Designing a minibinder against a molybdopterin synthase sulfur carrier subunit

How do you grip a surface where greasy side chains lie among polar groups and exposed backbone? Covering the greasy parts releases water, but any polar group buried along the way needs a new partner. That is the problem posed by our target, the molybdopterin synthase sulfur carrier subunit from Nitrososphaerota.

The target: MNQIKFFGNICNHNDKNNFSVDLANLSINQMLEILNTEYNVEQSILDKNNILIAINNVEISVLNNHDTIINSGDEISIISISHGG

Our starting binder, a helical protein of 92 residues: PSEKEVKEQFRKFVELYKMAAKLYSKLPSDEDIEKLLKKAKKLLKEMAKEMKNVSEEVLEYLKTGLKVIKNSFKKLFKDKDPKAVEELDKVV

Predicted starting complex, target first:
């Protein structure tokens, strides 16, 4: 089971910015697809240019980018860096 | 307002980190690494001054973002320049 935390005015379909989901053994790409299709987070919000993604407070560019595999118990932070207005 | 300014400084810090991550994958010189870490340190000091003047919501957003970026800088350069990484960690 994994914890997702949104920062910077991102939320899921239930207006939650912090929730649990099982993402163990999935890639970041697969996570983003789940967030888009199952949690109704718009694809434009999840665009690579609009967010930082971190696993246990380490940004994924230092890991394996969007091919990074999520492990059970990992905390995932998704941080908006766009000018949401 | 100061919140808009510090958020823009954070975006600049993010862009600097993205450059560092991209440059690191191409085997940068020690001089290039030192330049990036000096710029990162300067931006952190400027942001720390302005963080006193922001709402609690904006402060939490910035603290989280800075924590992520600082941890990521440390992981990128821990083996190449541990002194500079330690100095960056001390700023905020």
């Amino acid at each position: 089971m994994n914890q997702i935390k949104f920062f910077g005015n991102i939320c899921n379909h239930n207006d939650k910015n912090n929730f649990s989901v099982d993402l163990a053994n999935l890639s970041i790409n697969q996570m983003l697809e789940i967030l888009n299709t199952e949690y109704n987070v718009e694809q434009s919000i999840l665009d690579k240019n609009n967010i930082l993604i971190a696993i246990n407070n380490v940004e994924i560019s230092v890991l394996n980018n969007h091919d990074t595999i999520i492990n059970s118990g990992d905390e995932i932070s998704i941080i908006s860096i766009s000018h949401g207005g | 307002p100061s919140e808009k300014e510090v958020k823009e400084q954070f975006r600049k810090f993010v862009e600097l980190y993205k450059m560092a991550a991209k440059l690191y994958s191409k085997l940068p010189s020690d001089e290039d690494i030192e330049k990036l870490l000096k710029k990162a340190k300067k931006l952190l000091k400027e942001m720390a001054k302005e963080m006193k003047n922001v709402s609690e919501e904006v402060l939490e957003y910035l603290k989280t973002g800075l924590k992520v970026i600082k941890n990521s800088f440390k992981k990128l350069f821990k083996d190449k320049d541990p002194k500079a990484v330690e100095e960056l960690d001390k700023v905020v």

All structures and effects of sequence changes here are inferred by computation, not measured. Each trial alters the best binder so far, the parent sequence. Residues belong to the binder unless assigned to the target.

Trial 1. We begin with E8K+V14A+K67M+V68A. Glu8 grazes target His83, Val14 meets target Leu52 and Ile81, Lys67 rests on target Asn57, and Val68 covers target Ala54, Asn57, Glu59 and Ile79. Predicted binding deteriorates versus the parent sequence. Ala14 and Met67 keep their partners, but Lys8 has none and Ala68 hardly reaches its neighbours. Shrinking that central valine may leave a gap, though the four changes cannot be separated.

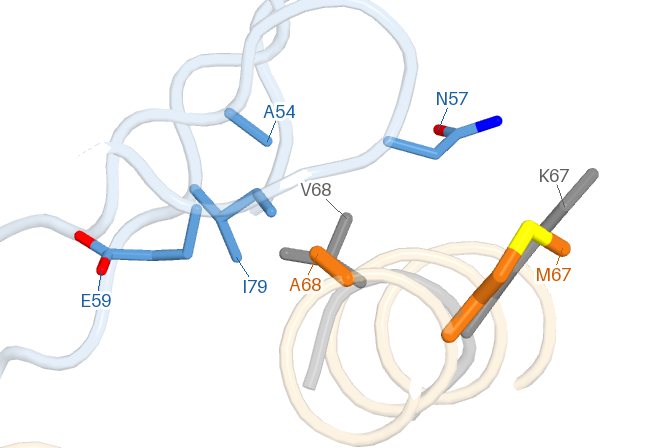
V68A and K67M beside target Ala54, Asn57, Glu59 and Ile79, with old side chains gray, new ones orange and target residues blue. Here and below, any dashes link polar atoms that lie close in one sampled model; only those that persist from model to model count as bonds in the text.

Trial 2. G65A adds a methyl group where Gly65, in helix 3, just brushes target Ile79. The binder is predicted to bind less avidly. Ala65 does reach Ile79, but Lys67 loses target Asn57 and Val68 loses target Glu59. The methyl probably props up a helix that needs to lie close.

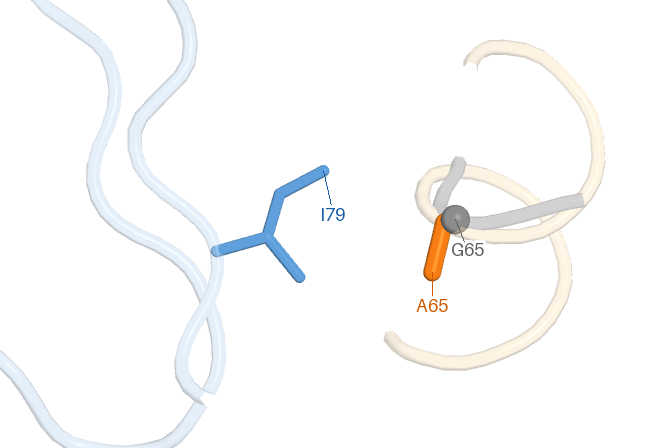
G65A beside target Ile79.

Trial 3. Next comes K7L+A21V+A48V+D89L. Ala21, in helix 1, skims target Ser61, while the other three make no lasting contact. The binder is expected to bind more tightly, and this becomes the parent sequence. Val21 now rests against Ser61, and Ser72 gains target Val62. Valine may fill out the edge of the interface, but the other changes, still without target partners, could help by steadying the binder's fold.

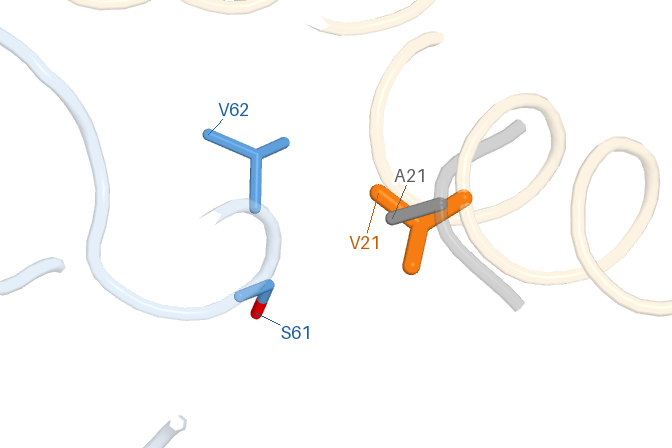
A21V with target Ser61 and Val62.

Trial 4. In R11L+I69T+K75R+L76F, the outgoing Arg11 touches target Ser82, Ile69 target Leu52, Lys75 target Val62 and Leu63, and Leu76 target Val62. So changed, the binder is predicted to bind less strongly. Leu11 finds target Ile81 and His83, Arg75 moves to target Val58, and Phe76 adds target Ser61. Thr69, smaller and more polar, nearly lets go of Leu52, one plausible cost among several.

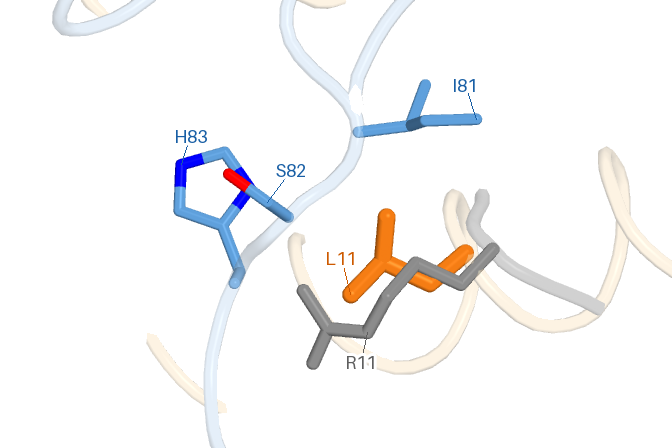
R11L near target Ile81, Ser82 and His83.

Trial 5. T64L replaces a threonine in helix 3 that lies against target Phe7. Its computed binding is judged equivalent, so the parent sequence stays. Leucine touches the same ring and gains no other partner, suggesting that threonine already supplies the useful contact.

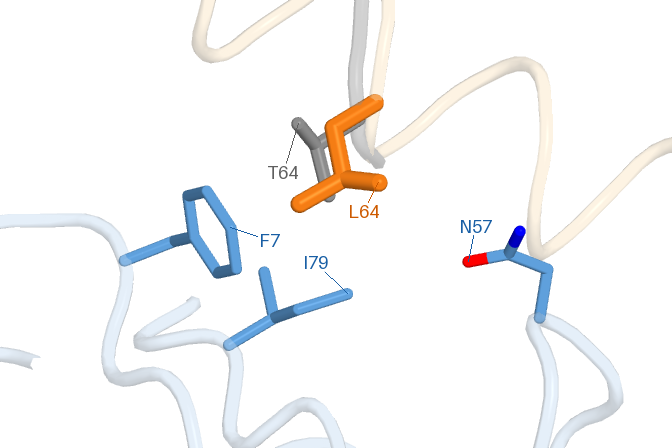
T64L with target Phe7, Asn57 and Ile79.

Trial 6. Consider Y17H+V21Y+E57Q+Y61F. Tyr17 hydrogen bonds to target Glu59 and touches target Val62, Val21 meets target Ser61, and Glu57 has no regular partner. Tyr61 lies over target Phe7, Gly8 and Ile79 and hydrogen bonds to the backbone of target Ser80. Modelled binding comes out far weaker. The binder has no reliable placement, so we cannot read new contacts. Losing both tyrosine hydroxyls or crowding position 21 could be responsible.

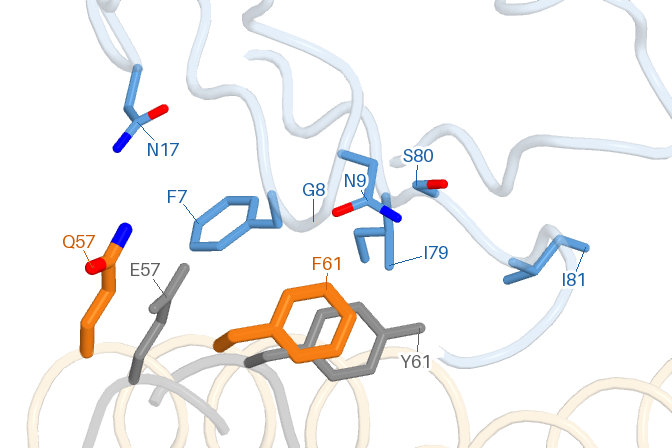
Y61F and E57Q with target residues including Phe7, Gly8, Ile79 and Ser80.

Trial 7. Y17F+N71D+K75R+L76F alters two hydrogen bonders: Tyr17, paired with target Glu59, and Asn71, paired with the backbone of target Asn57. Lys75 and Leu76 both lean on target Val62. Predicted binding deteriorates sharply. Both hydrogen bonds vanish, and Phe17 and Arg75 only graze the target, although Phe76 keeps Val62. Neither phenylalanine nor a charged aspartate can donate a hydrogen bond from its side chain, which may explain the loss.

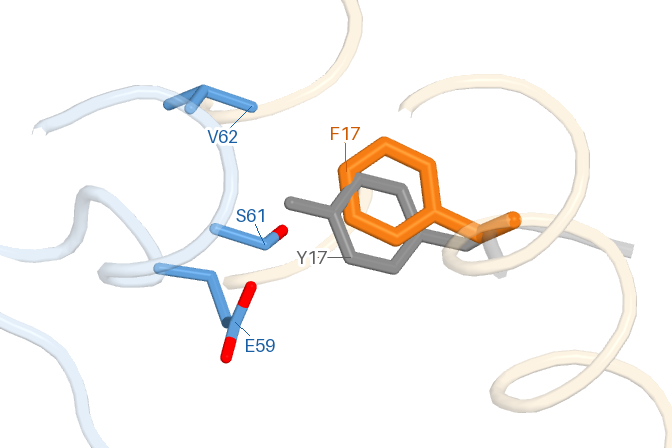
Y17F beside target Glu59, Ser61 and Val62.

Trial 8. R11E reverses a charge in helix 1, where Arg11 touches target Ser82. As modelled, the binder may well bind just as before, and we keep the parent sequence. Glutamate makes the same contact, so the sign of this charge seems to matter little.

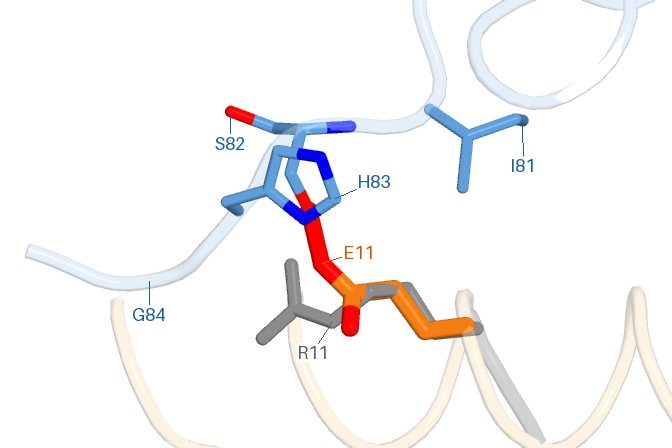
R11E near target Ile81, Ser82 and His83.

Trial 9. That change returns in R11E+S72N+K90A+V92H. Arg11 meets target Ser82, while Ser72 hydrogen bonds to the backbone of target Glu59 and touches target Val62. Lys90 and Val92 have no target partners. The binder is expected to bind much less tightly. Glu11 gains a hydrogen bond to Ser82 and Asn72 keeps the backbone bond, yet Lys67 loses target Asn57 and Lys75 loses Val62. Since R11E alone appears neutral, the larger Asn72 may be displacing helix 3, though the two distant changes remain suspects.

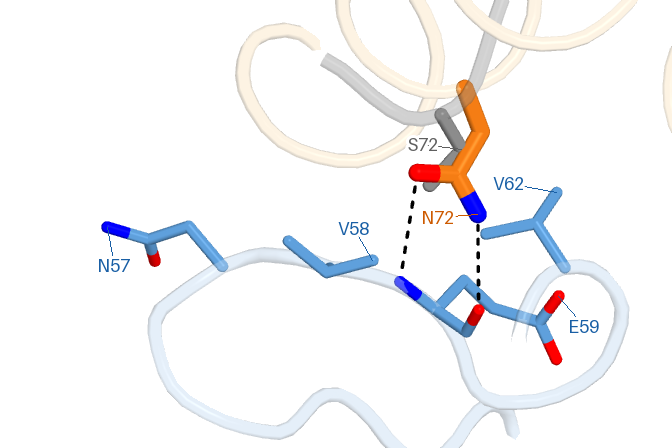
S72N among target Asn57, Val58, Glu59 and Val62.

Trial 10. T64M offers target Phe7 a long, flexible side chain in place of threonine. The binder is predicted to bind just as strongly, leaving the parent sequence in place. Methionine, like leucine, simply preserves the contact. Extra hydrophobic bulk apparently buys nothing here.

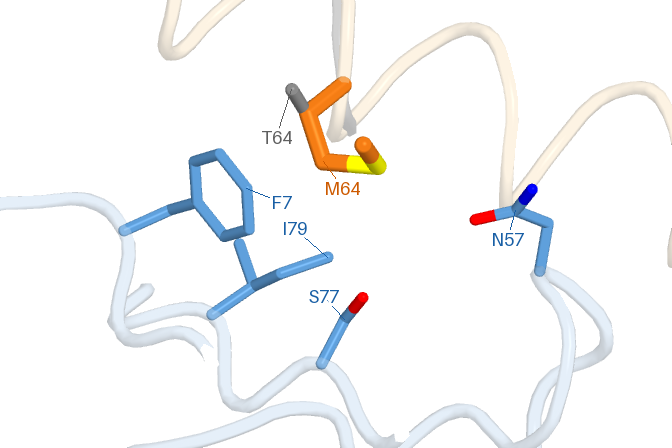
T64M with target Phe7, Asn57, Ser77 and Ile79.

Trial 11. Y17R+V21I+V68Q+K75A touches four contact residues: Tyr17 at target Glu59 and Val62, Val21 at target Ser61, Val68 at target Ala54, Asn57, Glu59 and Ile79, and Lys75 at target Val62 and Leu63. Computed binding is judged far worse. Arg17 forms a salt bridge with Glu59, but Ile21 scarcely reaches Ser61, Gln68 retains only Ala54 and Ile79, and Ala75 only Val62. Ser72 also loses its backbone bond, bonding to the Glu59 side chain instead. One ion pair seemingly cannot repay so much lost fit.

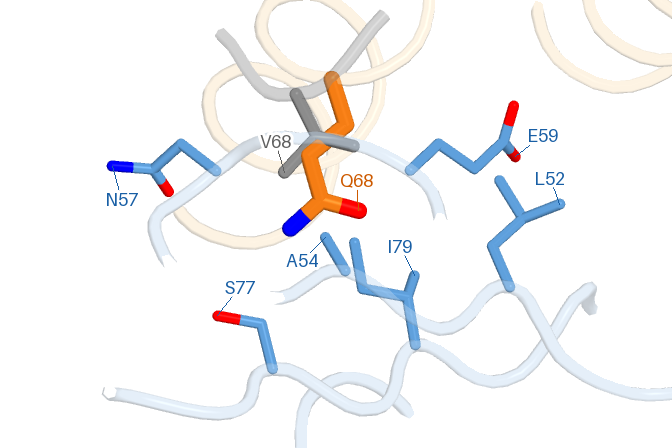
V68Q with target residues including Ala54, Asn57, Glu59 and Ile79.

Trial 12. Now take F10Y+Y17L+V21L+Y61E. Phe10 brushes target Ile81, Tyr17 bonds to target Glu59, Val21 meets target Ser61, and Tyr61 spans target Phe7, Gly8, Ile79 and Ser80. Modelled binding comes out about equal, so the parent sequence stands. The binder, however, shifts. Positions 10, 17 and 21 make no lasting contact, and Glu61 keeps only Phe7 and Gly8. Lys39 now meets target Leu52 and forms a salt bridge with Glu59, while Lys42 bonds to the backbone of target Asn49. These new contacts may compensate, so the tyrosines could still matter in the original arrangement.

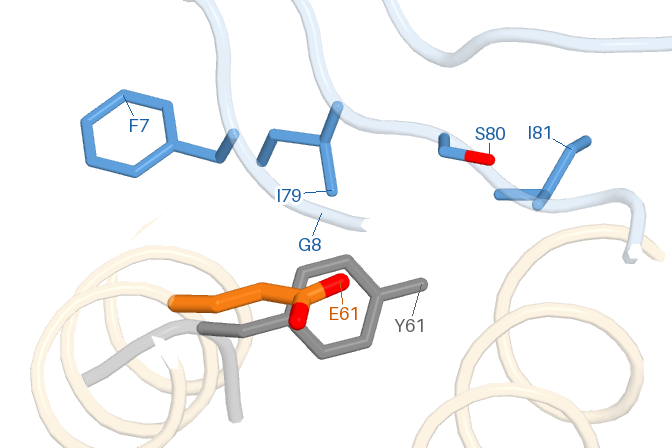
Y61E with target Phe7, Gly8, Ile79, Ser80 and Ile81.

Trial 13. F13M replaces a phenylalanine in helix 1 that has no regular target contact. Predicted binding improves, and this becomes the parent sequence. Met13 has no target partner either, but Leu7 now touches target His83, Glu57 hydrogen bonds to that histidine, and Tyr61 settles against target Ser80. The effect looks indirect: flexible methionine may let the helices sit differently.

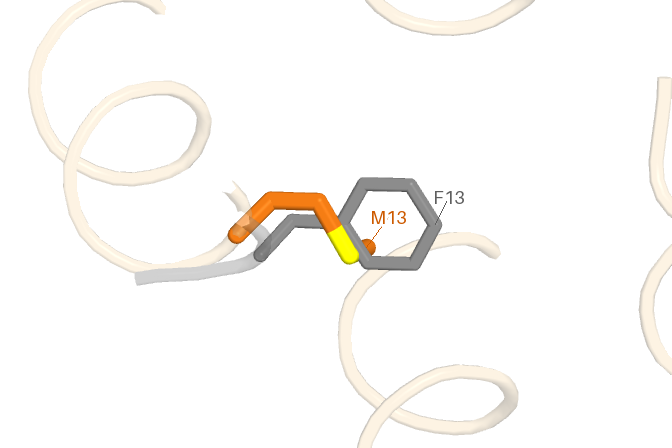
F13M, with no target residue near enough to be drawn.

Trial 14. Q9N shortens another helix 1 side chain without a target partner. The binder is predicted to bind less avidly. Asn9 gains no partner, and the contacts do not explain the result. Asparagine suits helices less well than glutamine, which could matter.

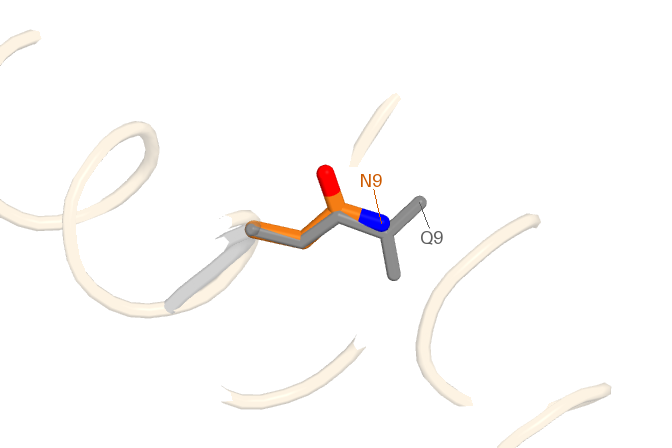
Q9N, with no target residue in drawing range.

Trial 15. In L7I+Y17F+Y61Q+N71H, Leu7 starts against target His83, Tyr17 bonded to target Glu59, and Asn71 bonded to the backbone of target Asn57. Tyr61 covers target Phe7, Gly8, Ile79, Ser80 and His83, bonding to the backbone of target Ser80 and Ile81. The binder is expected to bind far less tightly. Ile7 loses His83, Phe17 and His71 touch without hydrogen bonding, and Gln61 keeps only Phe7 and Gly8. Glu57 also releases His83. The combined loss of polar anchors is a likely cause.

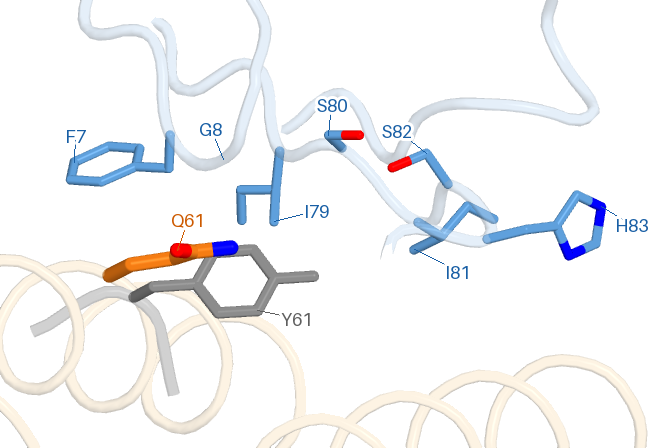
Y61Q with target residues including Phe7, Gly8, Ser80, Ile81 and His83.

Trial 16. F10T+R11V+K67H+N71V acts on helices 1 and 3. Phe10 skims target Ile79, Ser80 and Ile81, Arg11 touches Ile81, and Lys67 and Asn71 engage target Asn57. The binder is predicted to bind much less strongly. Val11 and His67 keep their partners, but Thr10 loses contact and Val71 cannot make the backbone bond. Leu7, Tyr17 and Val21 each lose a contact too, perhaps because threonine and valine, both modest helix formers, unsettle helix 1.

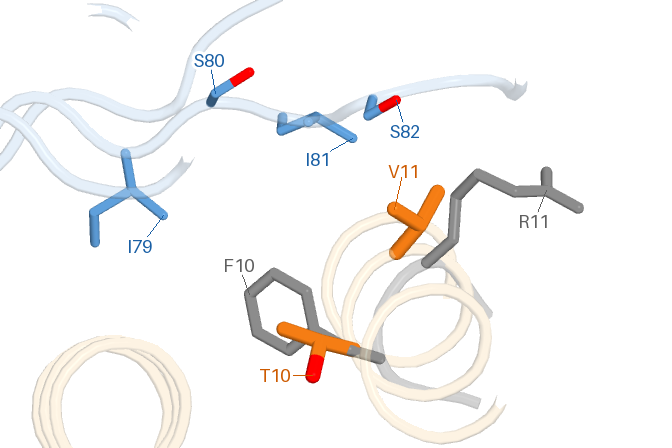
R11V and F10T near target Ile79, Ser80, Ile81 and Ser82.

The best design carries K7L+F13M+A21V+A48V+D89L, from trials 3 and 13. Its predicted binding is far better than at the start, and its interface is modelled with confidence.

Its sequence: PSEKEVLEQFRKMVELYKMAVKLYSKLPSDEDIEKLLKKAKKLLKEMVKEMKNVSEEVLEYLKTGLKVIKNSFKKLFKDKDPKAVEELLKVV

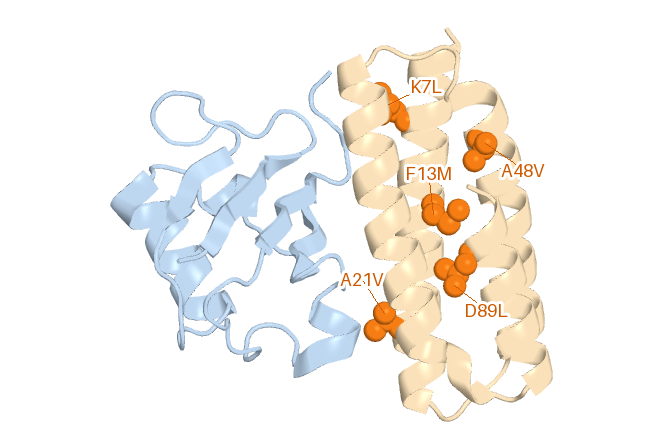
The final complex, with the target pale blue, the binder pale orange and side chains that differ from the start as orange spheres.

So what does this target want? The predictions favor compact hydrophobic side chains, with Val68 over target Ala54 and Ile79, Val14 against target Leu52 and Ile81, and Val21 at target Ser61. Lys75 and Leu76 cover target Val62. Around these they favor hydrogen bonds: Tyr17 to target Glu59, Glu57 to target His83, and Tyr61, Asn71 and Ser72 to the target's backbone. Most of these positions change only in groups, so their individual worth remains an inference.

The single changes speak more clearly. The predictions favor methionine over phenylalanine at 13 and glutamine over asparagine at 9, although neither position holds the target. They tolerate either charge at 11, and threonine, leucine or methionine at 64. They advise against even a methyl group at 65 and, more tentatively, against enlarging Ser72, replacing Val68 or giving up several hydrogen bonds at once.